Antibody variants against hypoxic response protein 1

The target is hypoxic response protein 1 from Planctomycetia, possibly a single domain of it: MKKNESVTKIMSANPVSIGQNEPVSAARKLLDEKGIHHLPITDGDQLVGILTSNDFLRVSFGEFGNQDARSLDAILDHTYKLADLMNADPVSIGSHDTVRDAATILANHNFHSVPVVDGARLVGIVTSSDLIQYLLDQY

The starting antibody Fv, numbered sequentially along each chain, is: VH: QVQLQQSGPGLVKPSQTLSLTCAISGDSISTDFVFWNWIRQSPSRGLEWLGRILSFEDWSNDYALSVKSRITINPDTSKNQFSLQLNSVTPEDTAVYYCARLVITPDKRIEIWGQGTLVTVSS VL: DIQMTQSPSSLSASVGDRVTITCRASQTISDFLAWYQQKPGKAPKLLIYAASRLQSGVPSRFSGSGSGTDFTLTISSLQPEDFATYYCQQYYSSRTFGQGTKVEIK

All structures and shifts in binding described here come from computation rather than measurement.

The first variant is heavy-chain p.Phe56Tyr/p.Ile104Phe/p.Lys108Gly. In the starting design, our initial reference, Phe56 in CDR-H2 rests against target Ser71 and Ala74. In CDR-H3, Ile104 meets target Glu63 and Phe64, while Lys108 has no lasting contact. The combination produces essentially unaltered predicted binding, so the reference stands. Tyr56 keeps only Ala74, Phe104 inherits both partners, and Gly108 touches nothing. The changes could be individually neutral or could cancel out.

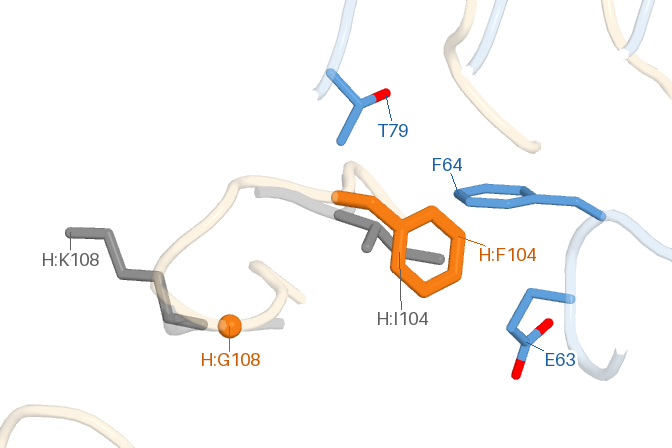
Heavy-chain p.Ile104Phe/p.Lys108Gly near target Glu63, Phe64 and Thr79, with old side chains gray, new ones orange and target residues blue. Dashes in these pictures mark polar contacts in a single prediction; the description keeps to bonds found in a majority of the models.

Next, heavy-chain p.Asp58Thr/p.Ile104Phe joins light-chain p.Ser30Asn. Of the old residues, only Ile104 holds the target, at Glu63 and Phe64. The set appears detrimental to predicted binding and is dropped. Phe104 now reaches only Glu63, and the other two remain out of contact. Losing Phe64 may matter, but no single change can be blamed.

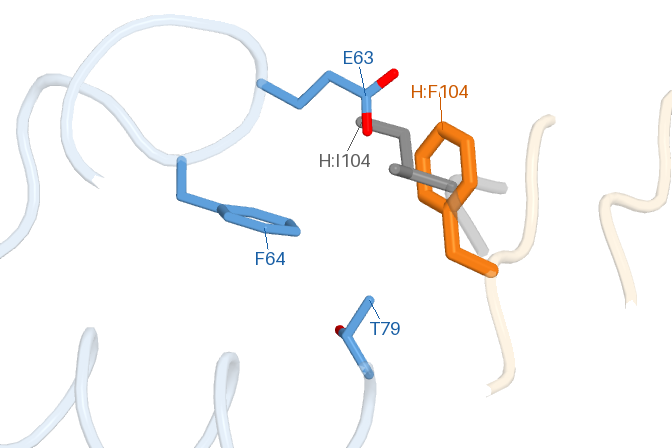
Heavy-chain p.Ile104Phe beside target Glu63, Phe64 and Thr79.

Heavy-chain p.Ile104His alters that same contact with target Glu63 and Phe64 on its own. Predicted binding trails the reference by a wide margin, and the complex cannot be modelled reliably. Histidine is more polar than isoleucine or phenylalanine, so this spot probably favors a hydrophobic side chain.

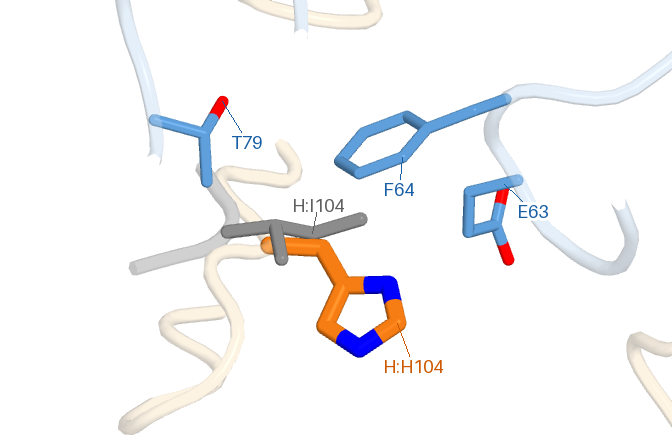
Heavy-chain p.Ile104His near target Glu63, Phe64 and Thr79, with the variant overlaid on the reference pose.

Heavy-chain p.Asp32Ser replaces a CDR-H1 residue that only grazes target His78. The consequence for complex formation is no appreciable predicted difference, and the reference stays. Ser32 makes no lasting contact, suggesting that the acid at this edge contributes little.

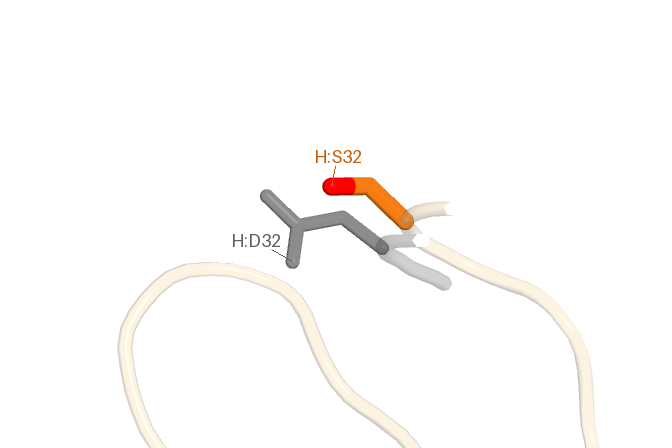
Heavy-chain p.Asp32Ser, with no target residue near enough to draw.

Heavy-chain p.Phe35Gln/p.Arg109Tyr comes with light-chain p.Tyr92Val. Phe35 lies against target Glu63 and Phe64, and Arg109 forms a salt bridge with Glu63. Tyr92 leans on target Phe61 and shares a backbone hydrogen bond with Gly62. Here the changes sharply lower predicted binding, leaving no dependable pose. Removing two rings and a charge from around one target loop is a plausible cause.

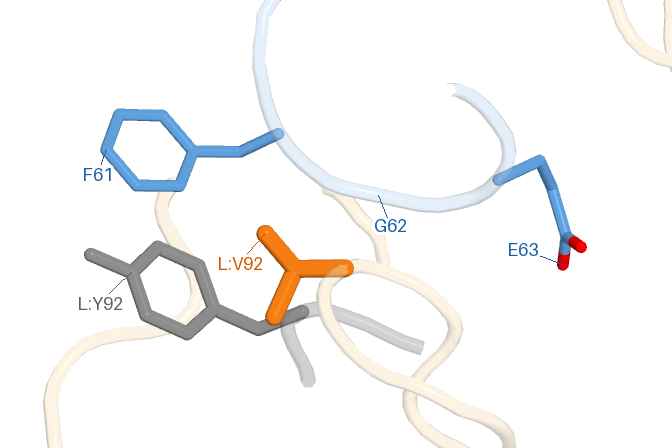
Light-chain p.Tyr92Val beside target Phe61, Gly62 and Glu63.

Heavy-chain p.Lys108Gly now appears alone, removing a side chain with no steady target partner. What it produces is tighter predicted binding, and it becomes the reference. Gly108 touches nothing either, but heavy-chain Arg52 gains hydrogen bonds to the backbone of target Glu63 and Gly65. Light-chain Arg95 trades its Glu63 salt bridge for a hydrogen bond to the target Gly62 backbone. Glycine's flexibility may let CDR-H3 settle differently, a benefit that its companions in the first variant perhaps masked.

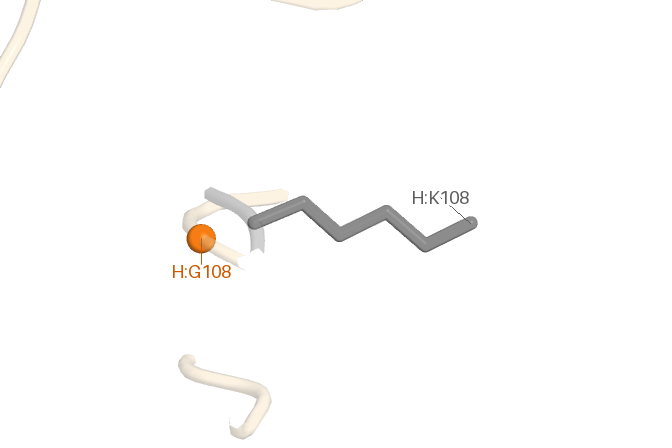
Heavy-chain p.Lys108Gly, with no target residue within drawing range.

On this background, heavy-chain p.Ile104Phe/p.Arg109Ser is paired with light-chain p.Ser30Asn. Ile104 touches target Glu63 and Phe64, Arg109 pairs with Glu63, and Ser30 is free. The trio appears beneficial to predicted binding, and all three changes enter the reference. Phe104 now nestles among target Ser60, Phe61, Glu63, Phe64 and Ile75. Ser109 meets target Phe61, and Asn30 brushes Asn54. Heavy-chain Arg52 swaps its backbone bonds for a salt bridge with Glu63, while heavy-chain Phe35 exchanges Phe64 for Ile75. Since Phe104 accompanied no gain earlier, the small serine may be making room for its ring, though no variant isolates this.

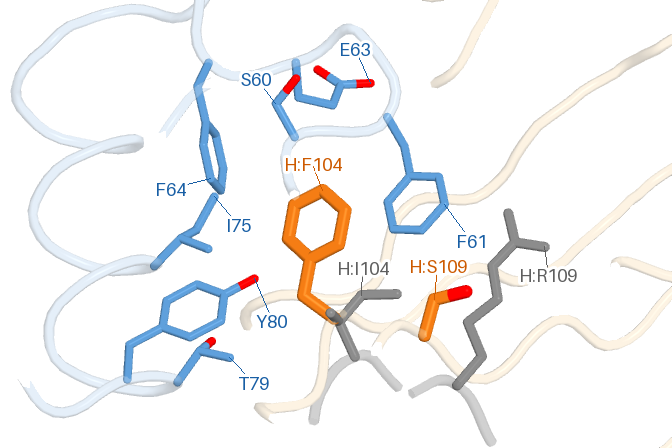
Heavy-chain p.Ile104Phe/p.Arg109Ser among target Ser60, Phe61, Glu63, Phe64, Ile75, Thr79 and Tyr80.

Heavy-chain p.Phe56Leu/p.Ser109His is combined with light-chain p.Ser94Leu. Phe56 covers target Ser71 and Ala74, Ser109 adjoins Phe61, and Ser94 skims Gly62. Predicted binding falls far short of the reference, with no trustworthy pose to inspect. Larger residues in place of both serines could crowd the target loop, and leucine lacks the flat face of Phe56.

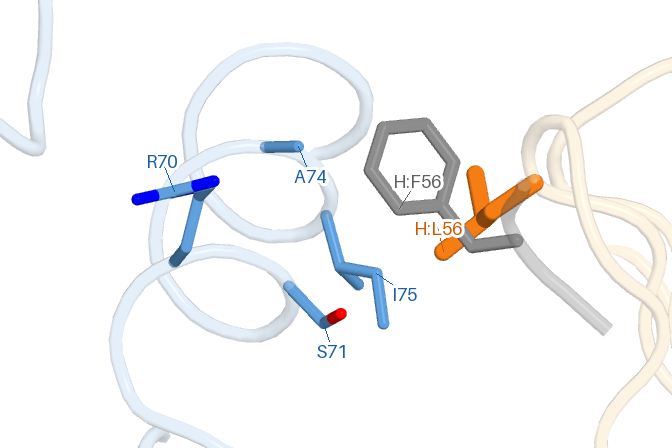
Heavy-chain p.Phe56Leu near target Arg70, Ser71, Ala74 and Ile75.

Heavy-chain p.Phe56Gln accompanies light-chain p.Asp31Trp/p.Phe32Tyr. Phe56 sits on target Ser71 and Ala74. In CDR-L1, Asp31 pairs with target Arg58, and Phe32 spans Asn54, Leu57 and Arg58. The consequence is a large predicted loss of binding. The pose shifts, and Gln56 and Trp31 make only glancing contacts. Tyr32 hydrogen-bonds to the backbone of target Leu57 and Val59, but heavy-chain Phe104 loses Glu63 and Phe64, and heavy-chain Glu57 loses its salt bridge with target Arg70. The new hydrogen bonds apparently cannot repay the lost charge pairs and packing.

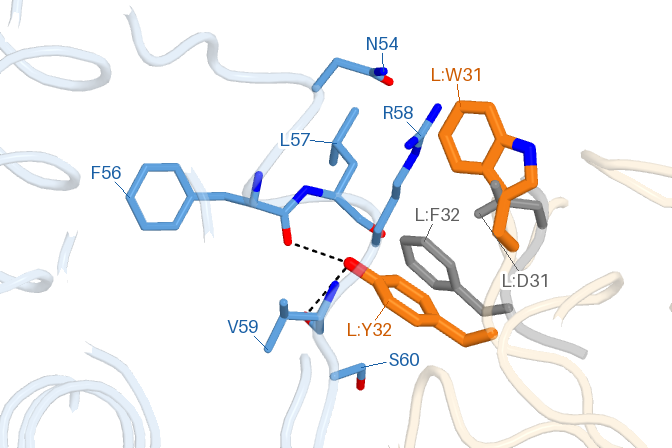
Light-chain p.Asp31Trp/p.Phe32Tyr near target Asn54, Phe56, Leu57, Arg58, Val59 and Ser60, with the old binder overlaid on the new pose.

Heavy-chain p.Phe33Met/p.Phe104Asp arrives with light-chain p.Asn30Tyr. Phe33 lies along target Ala74, Ile75 and His78, Phe104 fills its largely hydrophobic niche, and Asn30 just reaches target Asn54. Here predicted binding drops steeply, and the binder cannot be placed with confidence. Asp104 is a natural suspect, since it would bring a negative charge among nonpolar groups and near target Glu63, but the other changes may contribute.

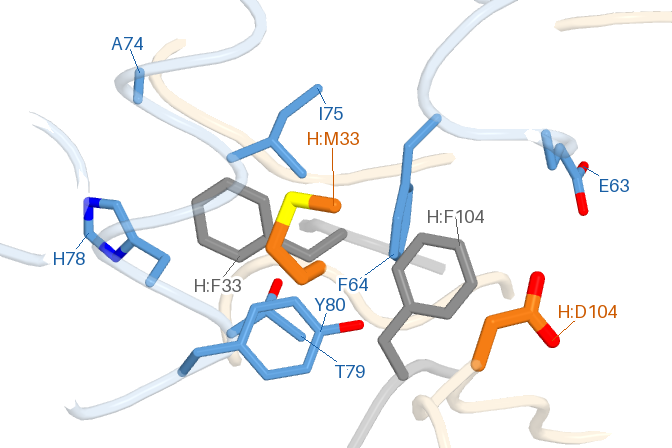
Heavy-chain p.Phe33Met/p.Phe104Asp near target Glu63, Phe64, Ala74, Ile75, His78, Thr79 and Tyr80.

Heavy-chain p.Phe104Trp/p.Pro106Ala/p.Ser109Thr stays within CDR-H3. Phe104 and Ser109 share target Phe61, while Pro106 lightly touches Thr79, Tyr80 and Asp84. What this produces is much weaker predicted binding. In a shifted pose, Trp104 retains only Phe61, Ala106 rests on Tyr80, and Thr109 loses contact. The salt bridge from light-chain Asp31 to target Arg58 also breaks. The bulkier side chains may not fit, and removing proline may reshape the loop.

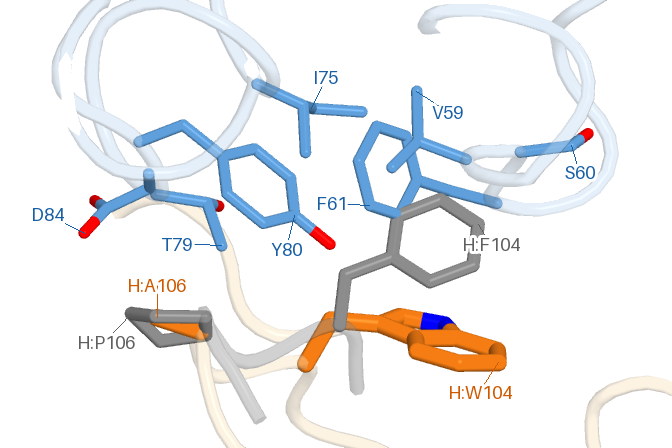
Heavy-chain p.Phe104Trp/p.Pro106Ala near target Val59, Ser60, Phe61, Ile75, Thr79, Tyr80 and Asp84.

Heavy-chain p.Trp59Phe shrinks a CDR-H2 ring with no persistent target contact. It appears inconsequential for predicted binding and is not kept. Phe59 also stays clear of the target, and a new contact between heavy-chain Phe56 and target Arg70 brings no evident benefit.

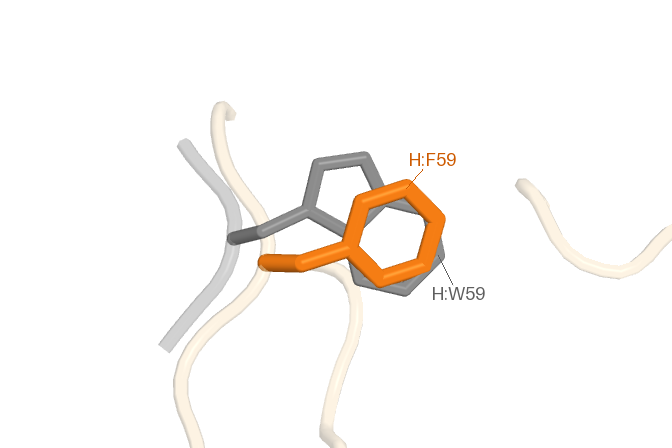
Heavy-chain p.Trp59Phe, with no target residue close enough to show.

Heavy-chain p.Phe56Tyr, now alone, adds a hydroxyl to the ring facing target Ser71 and Ala74. Predicted binding resembles that of the reference, which is retained. Tyr56 keeps both partners, so the shared ring probably does the work.

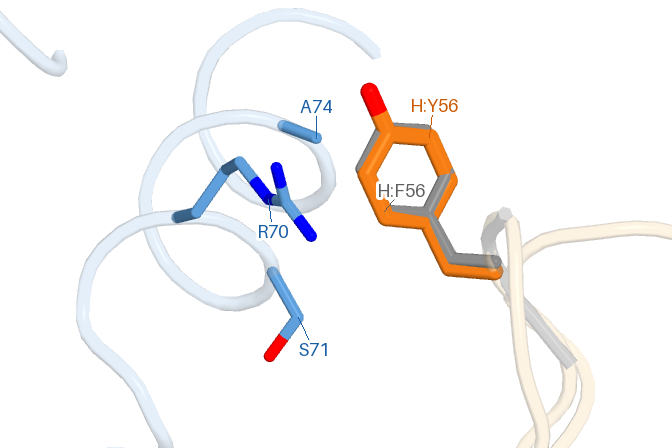
Heavy-chain p.Phe56Tyr beside target Arg70, Ser71 and Ala74.

Heavy-chain p.Ser109Val is joined by light-chain p.Asp31Glu/p.Arg95Ala. Ser109 touches target Phe61, and Asp31 pairs with Arg58. In the current reference, Arg95 hydrogen-bonds to the target Phe61 backbone, lies against Gly62 and again bridges to Glu63. The predicted consequence for complex formation is a heavy loss. The pose moves, Val109 and Ala95 lose the target, and Glu31 meets Leu57 instead of Arg58. Forfeiting two salt bridges likely matters, and keeping a charge evidently does not guarantee keeping its partner.

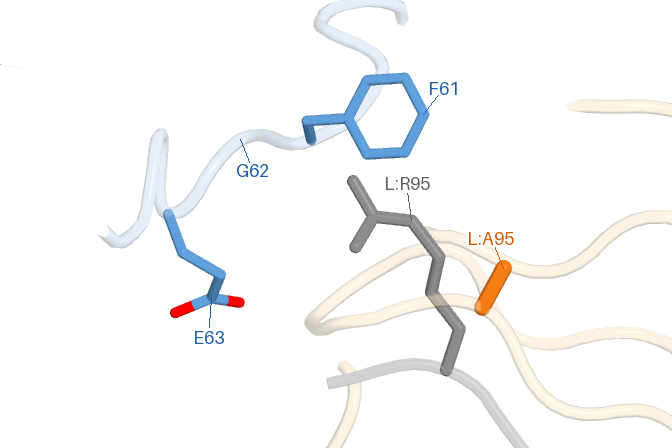
Light-chain p.Arg95Ala beside target Phe61, Gly62 and Glu63.

Light-chain p.Tyr49Met alters a framework residue that lies against target Phe61. Here the change greatly lowers predicted binding. Met49 merely grazes target Glu63, heavy-chain Phe35 slips from Ile75 to Phe64, and heavy-chain Phe104 loses Ser60. A flexible methionine probably cannot support Phe61 as a ring does, so even a framework residue can be central to the interface.

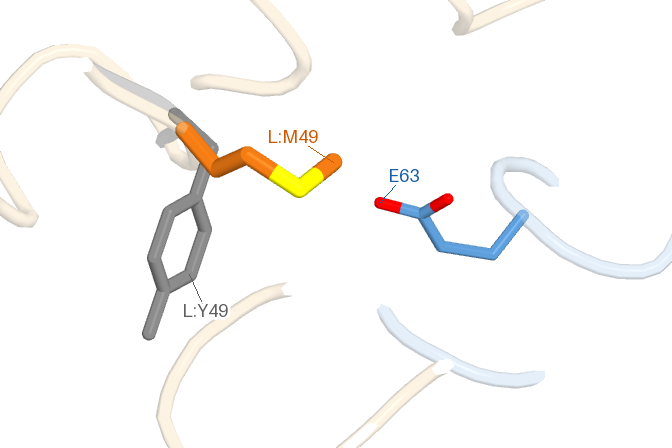
Light-chain p.Tyr49Met near target Glu63, with the old binder overlaid on the new pose.

The best design overall carries heavy-chain p.Ile104Phe/p.Lys108Gly/p.Arg109Ser and light-chain p.Ser30Asn. It is predicted to bind far better than the start, with moderate confidence in the modelled interface.

Its sequence is: VH: QVQLQQSGPGLVKPSQTLSLTCAISGDSISTDFVFWNWIRQSPSRGLEWLGRILSFEDWSNDYALSVKSRITINPDTSKNQFSLQLNSVTPEDTAVYYCARLVFTPDGSIEIWGQGTLVTVSS VL: DIQMTQSPSSLSASVGDRVTITCRASQTINDFLAWYQQKPGKAPKLLIYAASRLQSGVPSRFSGSGSGTDFTLTISSLQPEDFATYYCQQYYSSRTFGQGTKVEIK

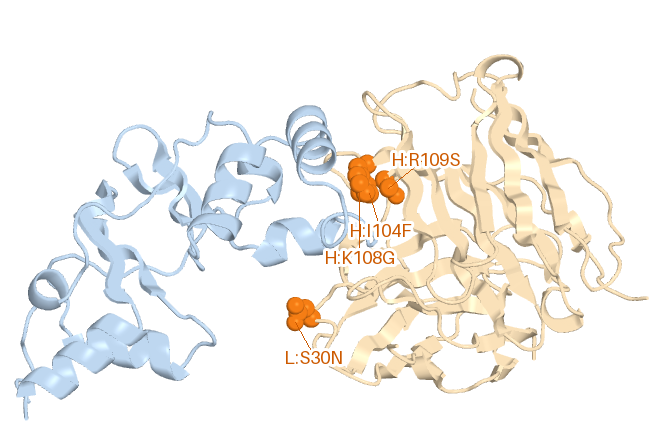
The final complex, with the target pale blue, the binder pale orange and side chains that differ from the start as orange spheres.

The predictions favor a binder that surrounds the target loop from Ser60 to Phe64 with well-fitted rings. Heavy-chain Phe104 fills the niche between this loop and target Ile75, alongside a small Ser109 and with Gly108 nearby. Light-chain Tyr49, Leu46 and Tyr91 gather around target Phe61. Heavy-chain Phe33, Phe35 and either phenylalanine or tyrosine at 56 cover the target helix from Ser71 to His78, while light-chain Phe32 covers target Asn54, Leu57 and Arg58.

Complementary charges complete the favored interface: heavy-chain Arg52 and light-chain Arg95 for target Glu63, light-chain Asp31 for target Arg58, and heavy-chain Glu57 for target Arg70. Heavy-chain positions 32 and 59 tolerate the modest changes tried. The clearest things to avoid are histidine at heavy-chain 104 and methionine at light-chain 49. More tentatively, because these changes came in groups, the predictions also disfavor charge or extra bulk at heavy-chain 104, anything larger than serine at 109 beside Phe104, loss of the ring at heavy-chain 56, and disruption of the light-chain salt bridges.